# Mutating a helical minibinder against an Rpn family nuclease

Target sequence: MYDNTCKFLAESFSSDFAAWLLGQPITLTTLSPTELAVEPIRADALILLESDEIVLHIEFQTEPDPSMPFRMLDYRTRAFRRFPDKQMKQVVIYLMHSTSELVQQTIFEIPGTRHEFEVIRL

Starting binder sequence: QLSEKQIRLGLKAQGYLHVYKKKKKKASKATKKDFEKAEKKFKKLIKSLKKKDPEEAEKAYDEFIKAIQ

Here is the predicted structure of the unmutated complex.
């Protein structure tokens, strides 16, 4: 049995996560990453939840990952392709304290492209 | 309903449990009983979150942290 408590909490208490992360305790249901044509490289770190109007994308991280800003853009474009009329909220939650500058990044930016996401450091 | 504070406790505990397991496997010092004790305390915390009892959750969190030190 695989022990992924962050995923369990987010899926079991999704309305409470919505209240925290979206400001409203709306009903959310689990969205499989395969709906976005994504092979889960780190499936235990990834949570997708949805309603008729919004997709909530959460990444749980214990260690900083320099590819995280690009992954947020990647999921954003995939979510737009699949659900062009839904809003999307994206949050990286760092579970452990880190002095790395990487946990401070809230933007993916290259010439011609800028994508913002929220970061929560527990 | 779980509060933001209670959610944060659960998530922080999961982070600590992950690091504890990684460190102990690398060091080859942890026994099976050490891991079972830490996981038992962790499961107690998760149970307290399901009960939505903030004082019990804080106590269980503190006991869990002590178990992984």
């Amino acid at each position: 049995m695989y022990d992924n408590t962050c995923k369990f909490l987010a899926e079991s208490f999704s309305s409470d996560f919505a209240a925290w992360l979206l400001g409203q305790p709306i009903t959310l249901t689990t969205l499989s990453p395969t709906e976005l044509a994504v092979e889960p490289i780190r499936a235990d770190a990834l949570i997708l939840l949805e309603s008729d109007e919004i997709v909530l994308h959460i990444e749980f991280q214990t260690e900083p990952d320099p590819s995280m800003p690009f992954r947020m853009l990647d999921y954003r474009t995939r979510a737009f392709r699949r659900f062009p009329d839904k809003q999307m909220k994206q949050v990286v939650i760092y579970l452990m304290h880190s002095t790395s500058e990487l946990v401070q990044q809230t933007i993916f930016e290259i010439p011609g492209t800028r994508h913002e996401f929220e970061v929560i450091r527990l | 309903q779980l509060s933001e504070k209670q959610i944060r406790l659960g998530l922080k505990a999961q982070g600590y449990l992950h690091v504890y397991k990684k460190k102990k496997k690398k060091a080859s010092k942890a026994t099976k009983k050490d891991f079972e004790k830490a996981e038992k305390k962790f499961k107690k915390l998760i149970k307290s979150l399901k009960k939505k009892d903030p004082e019990e959750a804080e106590k269980a969190y503190d006991e869990f942290i002590k178990a992984i030190q």

The target is an Rpn family recombination-promoting nuclease/putative transposase from Cyanophyceae. Its site combines helical residues (T5, C6, F8, L9, D16, F17, W20), strand residues (F60, I93, I120) and loop residues (F13, T62, E63, L95, M96, L122). The 69-residue binder lays its first helix across this largely hydrophobic surface, while its second helix meets target T5 and F8.

All structures and binding effects described here are computed, and none has been measured. Each design is compared with the current lead, initially the starting binder.

## L2F and K22Y

With L2F and K22Y, predicted affinity falls sharply. In the current lead, binder L2 rests against target F13 and D16, and binder K22 forms a salt bridge with target E63. Tyrosine cannot supply that charge, and phenylalanine may fit poorly, but the mutant has no reliable pose to show which matters.

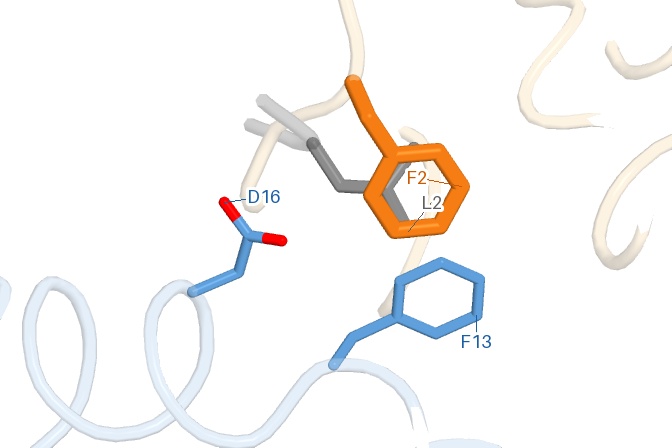
L2F near target F13 and D16, with the old side chain gray, the new one orange and target residues blue. Here and below, any dashes link polar atoms that lie close in one sampled model; the discussion ignores those that don't recur across predictions.

## R8E and L11I

The pair R8E and L11I is computed to be strongly unfavorable, leaving the binding mode unresolved. Binder R8 lies against target W20 and L122, and L11 reaches among target C6, L9, F17, W20, F60, I93 and L122. Glutamate shortens the first side chain and reverses its charge, while isoleucine branches nearer the backbone than leucine. Either could spoil the fit.

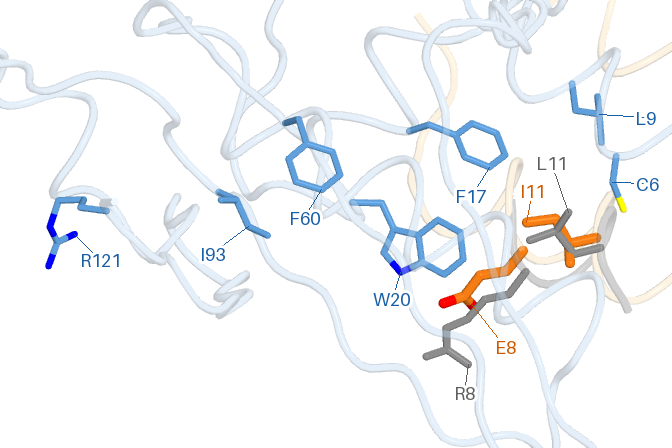
L11I and R8E with target C6, L9, F17, W20, F60 and I93.

## K50I and I68V

The design carrying K50I and I68V ranks far worse and cannot be placed with confidence. Binder K50 originally touches target F8, a reasonable partner for isoleucine, and I68 in the third helix has no lasting target contact. These contacts do not explain the loss.

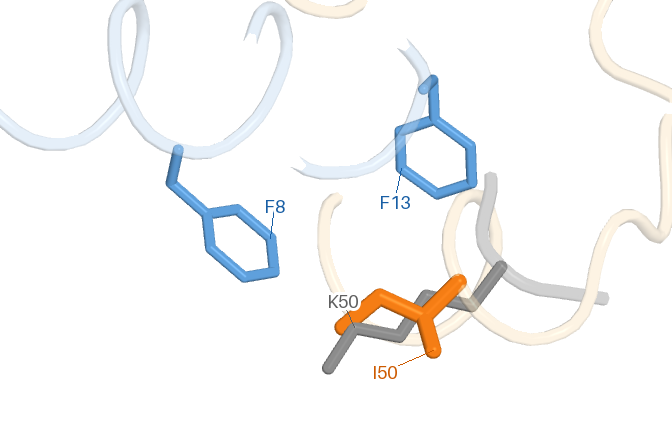
K50I beside target F8 and F13.

## Q14E, H18Y and K52E

Combining Q14E, H18Y and K52E decreases predicted affinity greatly. In the current lead, binder Q14 hydrogen-bonds to target T5, H18 touches target T62, and K52 sits in a loop without a steady partner. The mutations make the binder less positive, but no dependable complex emerges to reveal a cause.

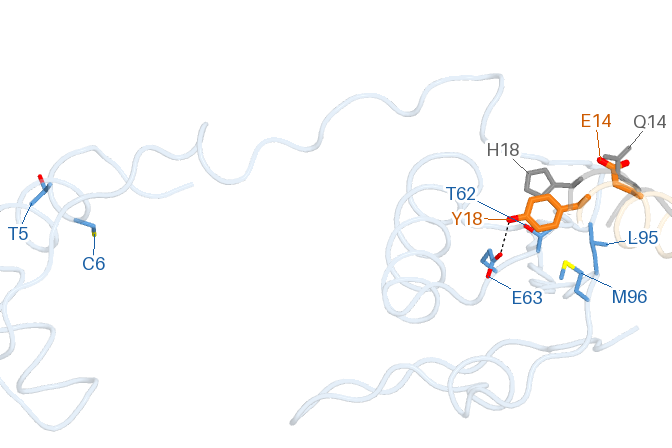
Q14E and H18Y with target T5, C6, T62, E63, L95 and M96.

## R8W and H18N

Together, R8W and H18N are predicted to be very harmful. Tryptophan puts a rigid ring where the flexible binder arginine fits against target W20 and L122, and asparagine offers target T62 less surface than histidine. Both are possible costs, although the mutant's placement is uncertain.

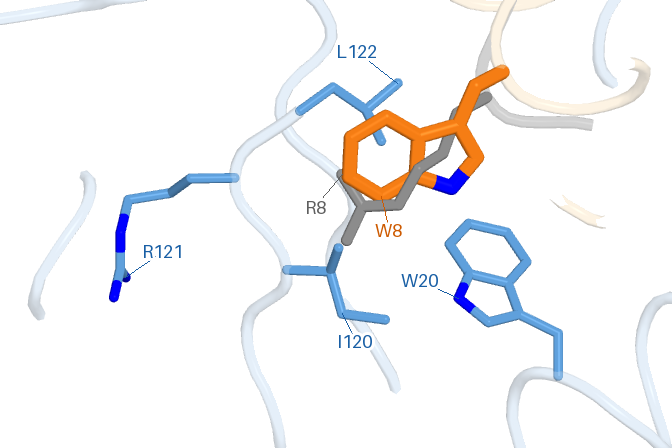
R8W near target W20, I120, R121 and L122.

## L11I, H18Q and K50F

Predicted affinity drops steeply with L11I, H18Q and K50F, and no convincing pose remains. The mutations alter the binder's contacts with the hydrophobic pocket, target T62 and target F8, respectively. This second loss involving L11I suggests that the pocket prefers leucine's shape, though neither design isolates it.

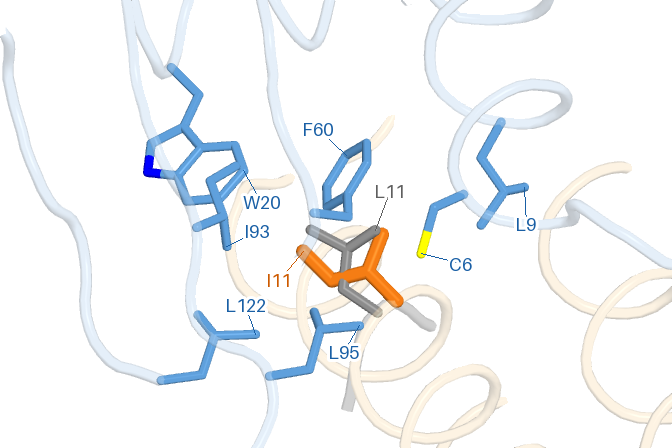
L11I among target C6, L9, W20, F60, I93, L95 and L122.

## H18Y and S28G

With H18Y and S28G, predicted affinity rises, and this design becomes the current lead. Binder Y18 keeps histidine's contact with target T62, perhaps covering it better with a larger ring. Position 28 has no stable target contact before or after, so any benefit from glycine probably comes through the binder's own loop. Their contributions cannot be separated.

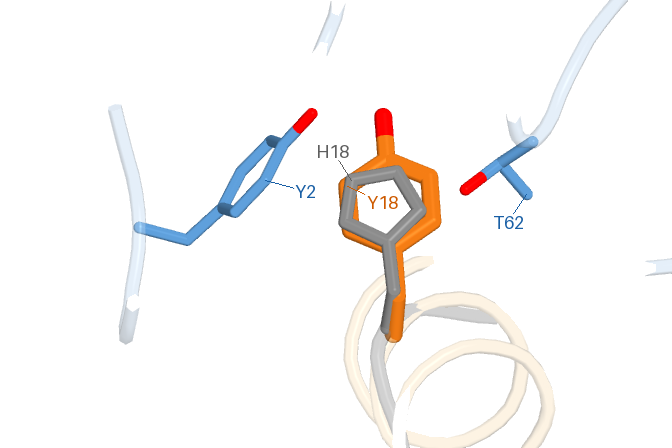
H18Y with target Y2 and T62.

## R8W and G10M

Adding R8W and G10M is computed to be highly unfavorable and yields no trustworthy pose. The binder again loses the arginine lying against target W20 and L122. Its G10 only grazes target L9, but that need not mean there is room for methionine, which may crowd the helix away.

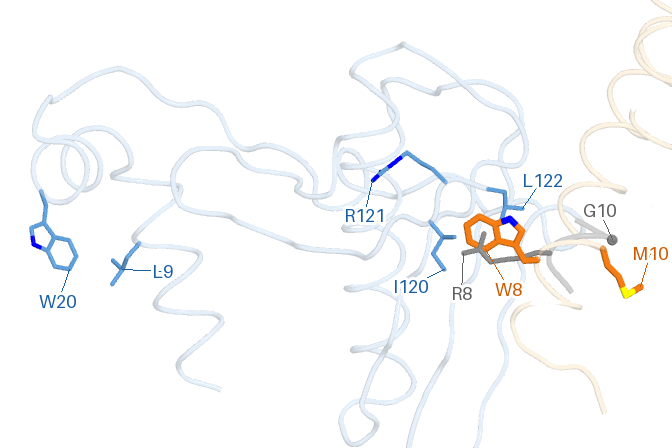
R8W and G10M with target L9, W20, I120, R121 and L122.

## Q1Y, R8F and I46E

The combination Q1Y, R8F and I46E ranks much worse, with its binding mode undetermined. It changes binder Q1 beside target D16, puts another aromatic ring at position 8, and replaces I46 against target T5. Partly burying a glutamate there could be costly, since the charge must give up water.

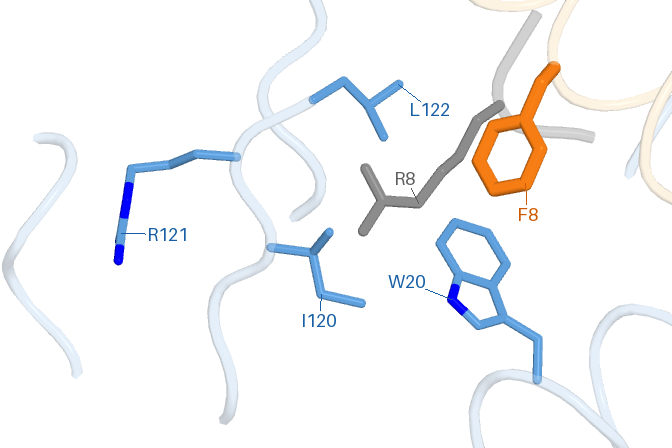
R8F near target W20, I120, R121 and L122.

## Q1G, Q14E and V19D

Predicted affinity increases with Q1G, Q14E and V19D, and all three are carried forward. Binder G1 now only brushes target D16. Binder E14 preserves the hydrogen bond to target T5 and the contact with C6, and D19 still touches target M96.

Binder Y18 also takes over from Y16 in contacting target M96. An aromatic ring suits methionine's polarizable sulfur, so this rearrangement may help, but no single mutation can be credited.

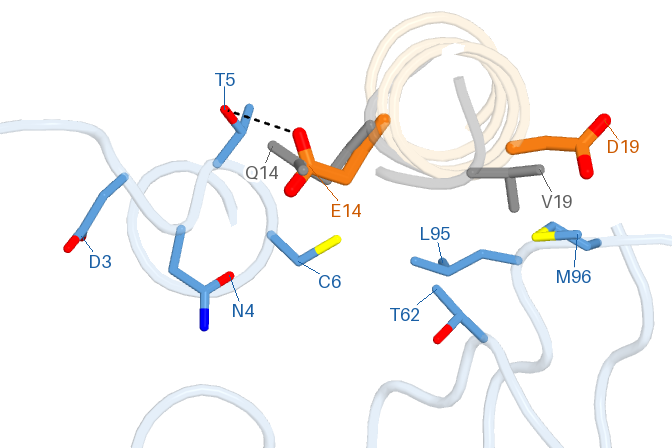
Q14E and V19D with target D3, N4, T5, C6, T62, L95 and M96.

## L11R, F42G and K50I

Introducing L11R, F42G and K50I is predicted to be severely harmful, and the complex is no longer well defined. Arginine brings a charge to the binder position surrounded by target C6, W20, F60 and L122, a likely penalty. Glycine removes the ring touching target T5 and may loosen the second helix, while K50I changes the contact with target F8.

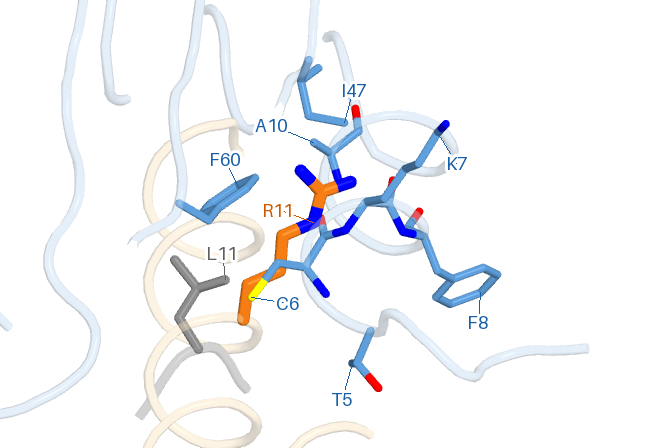
L11R, overlaid on the earlier design's pose, with target T5, C6, K7, F8, A10, I47 and F60.

## E4N and I46P

E4N with I46P causes a large fall in predicted affinity. Binder N4 still touches target W20 but loses glutamate's hydrogen bond to it. Binder P46 keeps target F8 and loses T5, and proline, lacking a backbone NH, may distort the helix. New contacts from binder E14 to target T5 and binder K50 to target F13 apparently do not compensate.

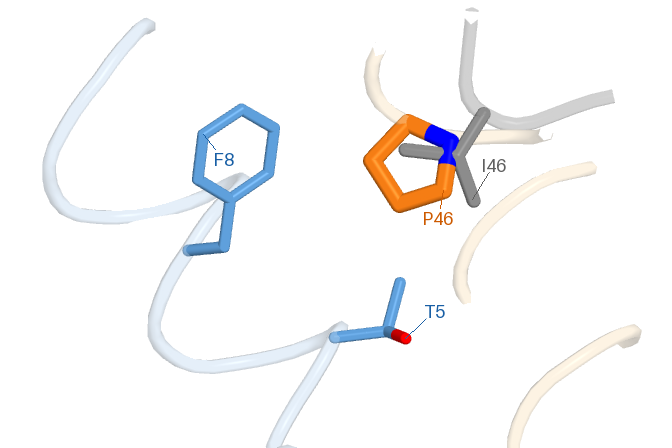
I46P beside target T5 and F8.

## K47D, K50V and A57T

The set K47D, K50V and A57T is computed to be favorable and becomes the current lead. Binder D47 hydrogen-bonds to target Y2, where lysine had no steady partner, and V50 offers target F8 a compact nonpolar surface. Position 57 stays out of the interface.

Binder I46, L49 and K52 also gain contacts with target Y2, L9 and F13, respectively. The second helix and adjoining loop appear to sit more snugly, which may account for the gain.

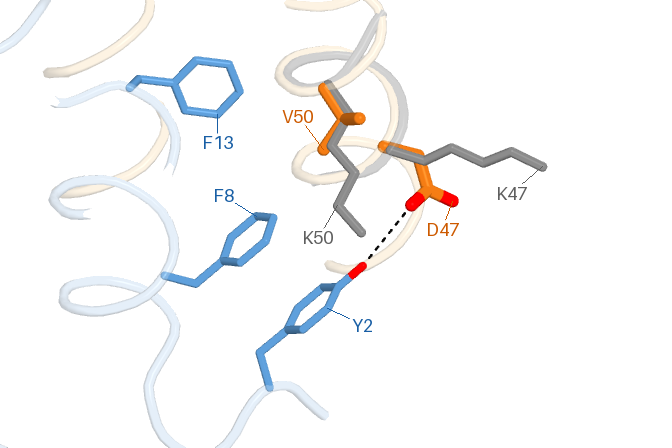
K50V and K47D with target Y2, F8 and F13.

## E4R, R8Y and I46M

Under E4R, R8Y and I46M, predicted affinity decreases markedly, without a credible pose. Both binder E4 and R8 normally contact target W20, so the design disturbs that ring's surroundings twice. Methionine also replaces the branched isoleucine fitted against target Y2, T5 and F8. Any of these could contribute.

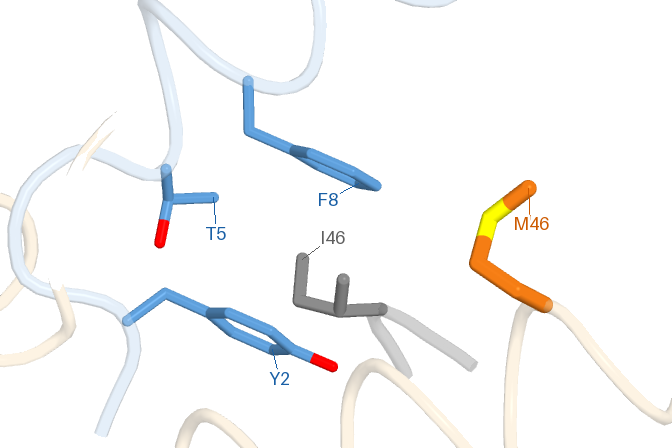
I46M, overlaid on the earlier design's pose, with target Y2, T5 and F8.

## G10V and F42I

The G10V and F42I design ranks far worse, and its placement is unreliable. Isoleucine reshapes the binder's contact with target T5, while valine adds bulk near target L9. As with G10M, the loss is consistent with a tight space at binder position 10.

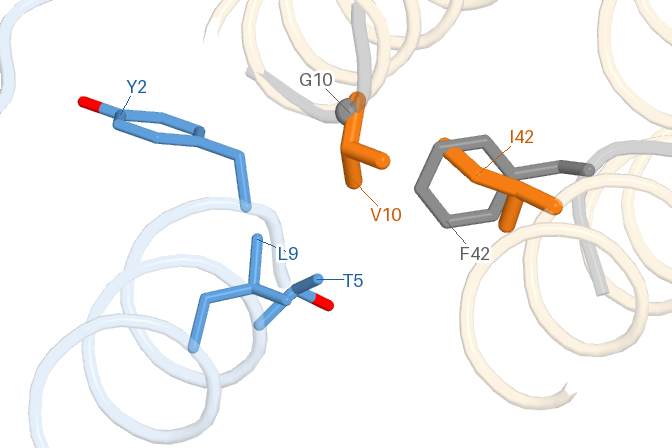
F42I and G10V with target Y2, T5 and L9.

## F42Q and K52E

F42Q together with K52E is predicted to be helpful, and both are kept. Binder Q42 only skims target T5, so the phenylalanine contact seems dispensable. Binder E52 touches target F13 as lysine did, and binder L11 picks up target I93, perhaps through better seating.

The current lead now contains Q14E, H18Y and K52E, which together sharply lowered predicted affinity in the starting binder. Their effect evidently depends on the surrounding sequence.

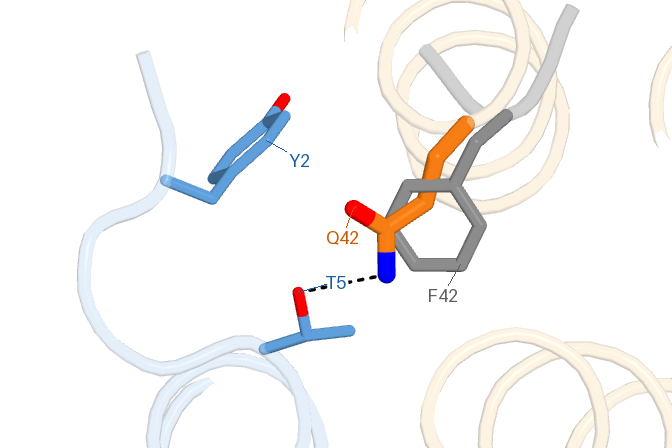
F42Q near target Y2 and T5.

## G1E and L2W

Predicted affinity falls a long way with G1E and L2W. Binder E1 makes no steady contact and may be repelled by target D16. Binder W2 retains target F13 but loses both leucine's packing and its backbone hydrogen bond with D16, and binder L49 loses target L9. The larger ring may displace the binder's N-terminal loop.

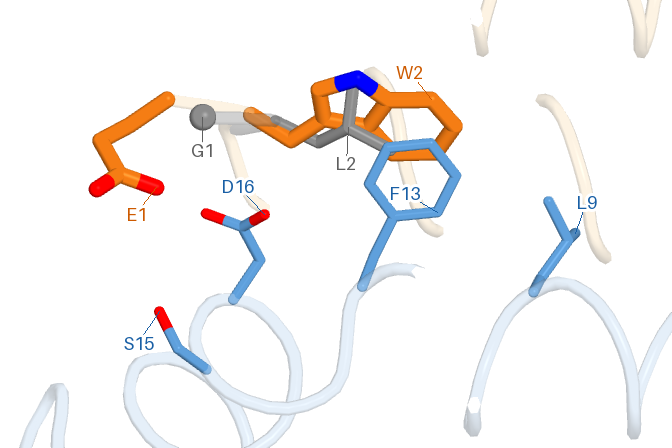
L2W and G1E with target L9, F13, S15 and D16.

## F35I, K40R and V50I

F35I, K40R and V50I are predicted to be harmless, ranking about level with the current lead, which is retained. Binder position 35 stays off the target, R40 just reaches target M1, and binder E14 adds packing against target T5. Binder I50 contacts target F8 as valine does, so the earlier losses involving K50I may reflect accompanying mutations or a different background.

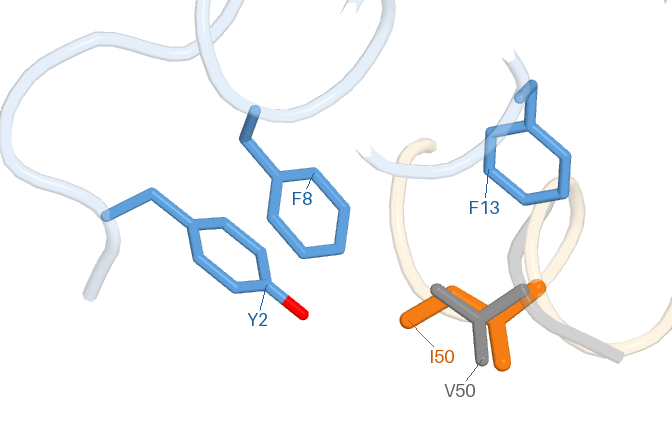
V50I with target Y2, F8 and F13.

## The final design

Final binder sequence: GLSEKQIRLGLKAEGYLYDYKKKKKKAGKATKKDFEKAEKKQKKLIDSLVKEDPEETEKAYDEFIKAIQ

The best design carries Q1G, Q14E, H18Y, V19D, S28G, F42Q, K47D, K50V, K52E and A57T. It ranks far better than the start and has a confidently predicted interface. Binder Y18 now also hydrogen-bonds to target E63, whereas the bond from binder D47 to target Y2 is not among the final contacts.

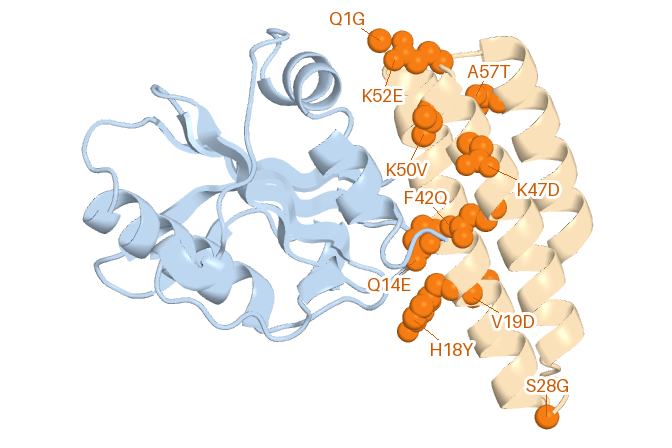
The final complex, with the target pale blue, the binder pale orange and side chains that differ from the start as orange spheres.

## What this target wants from a binder

The predictions favor a first helix that places leucine at position 11 among target C6, F17, W20, F60, I93 and L122, supported by binder I7 and K12. Binder E4 and R8 supply a hydrogen bond and a long, flexible side chain against target W20, while L2 holds target F13 and D16. Further along, the favored arrangement has binder E14 accepting a hydrogen bond from target T5, Y18 spanning target T62, E63 and M96, and K22 pairing with E63.

On the second helix, aliphatic side chains at 46, 49 and 50 suit target T5, F8 and L9. Position 50 accepts valine or isoleucine, and position 42 can be polar.

The predictions disfavor designs with aromatic rings at binder positions 2 or 8, glutamate at 8, added bulk at 10, isoleucine or arginine at 11, replacement of E4, or proline, glutamate or methionine at 46. Each of these appears only alongside other mutations, so the individual preferences remain inferences.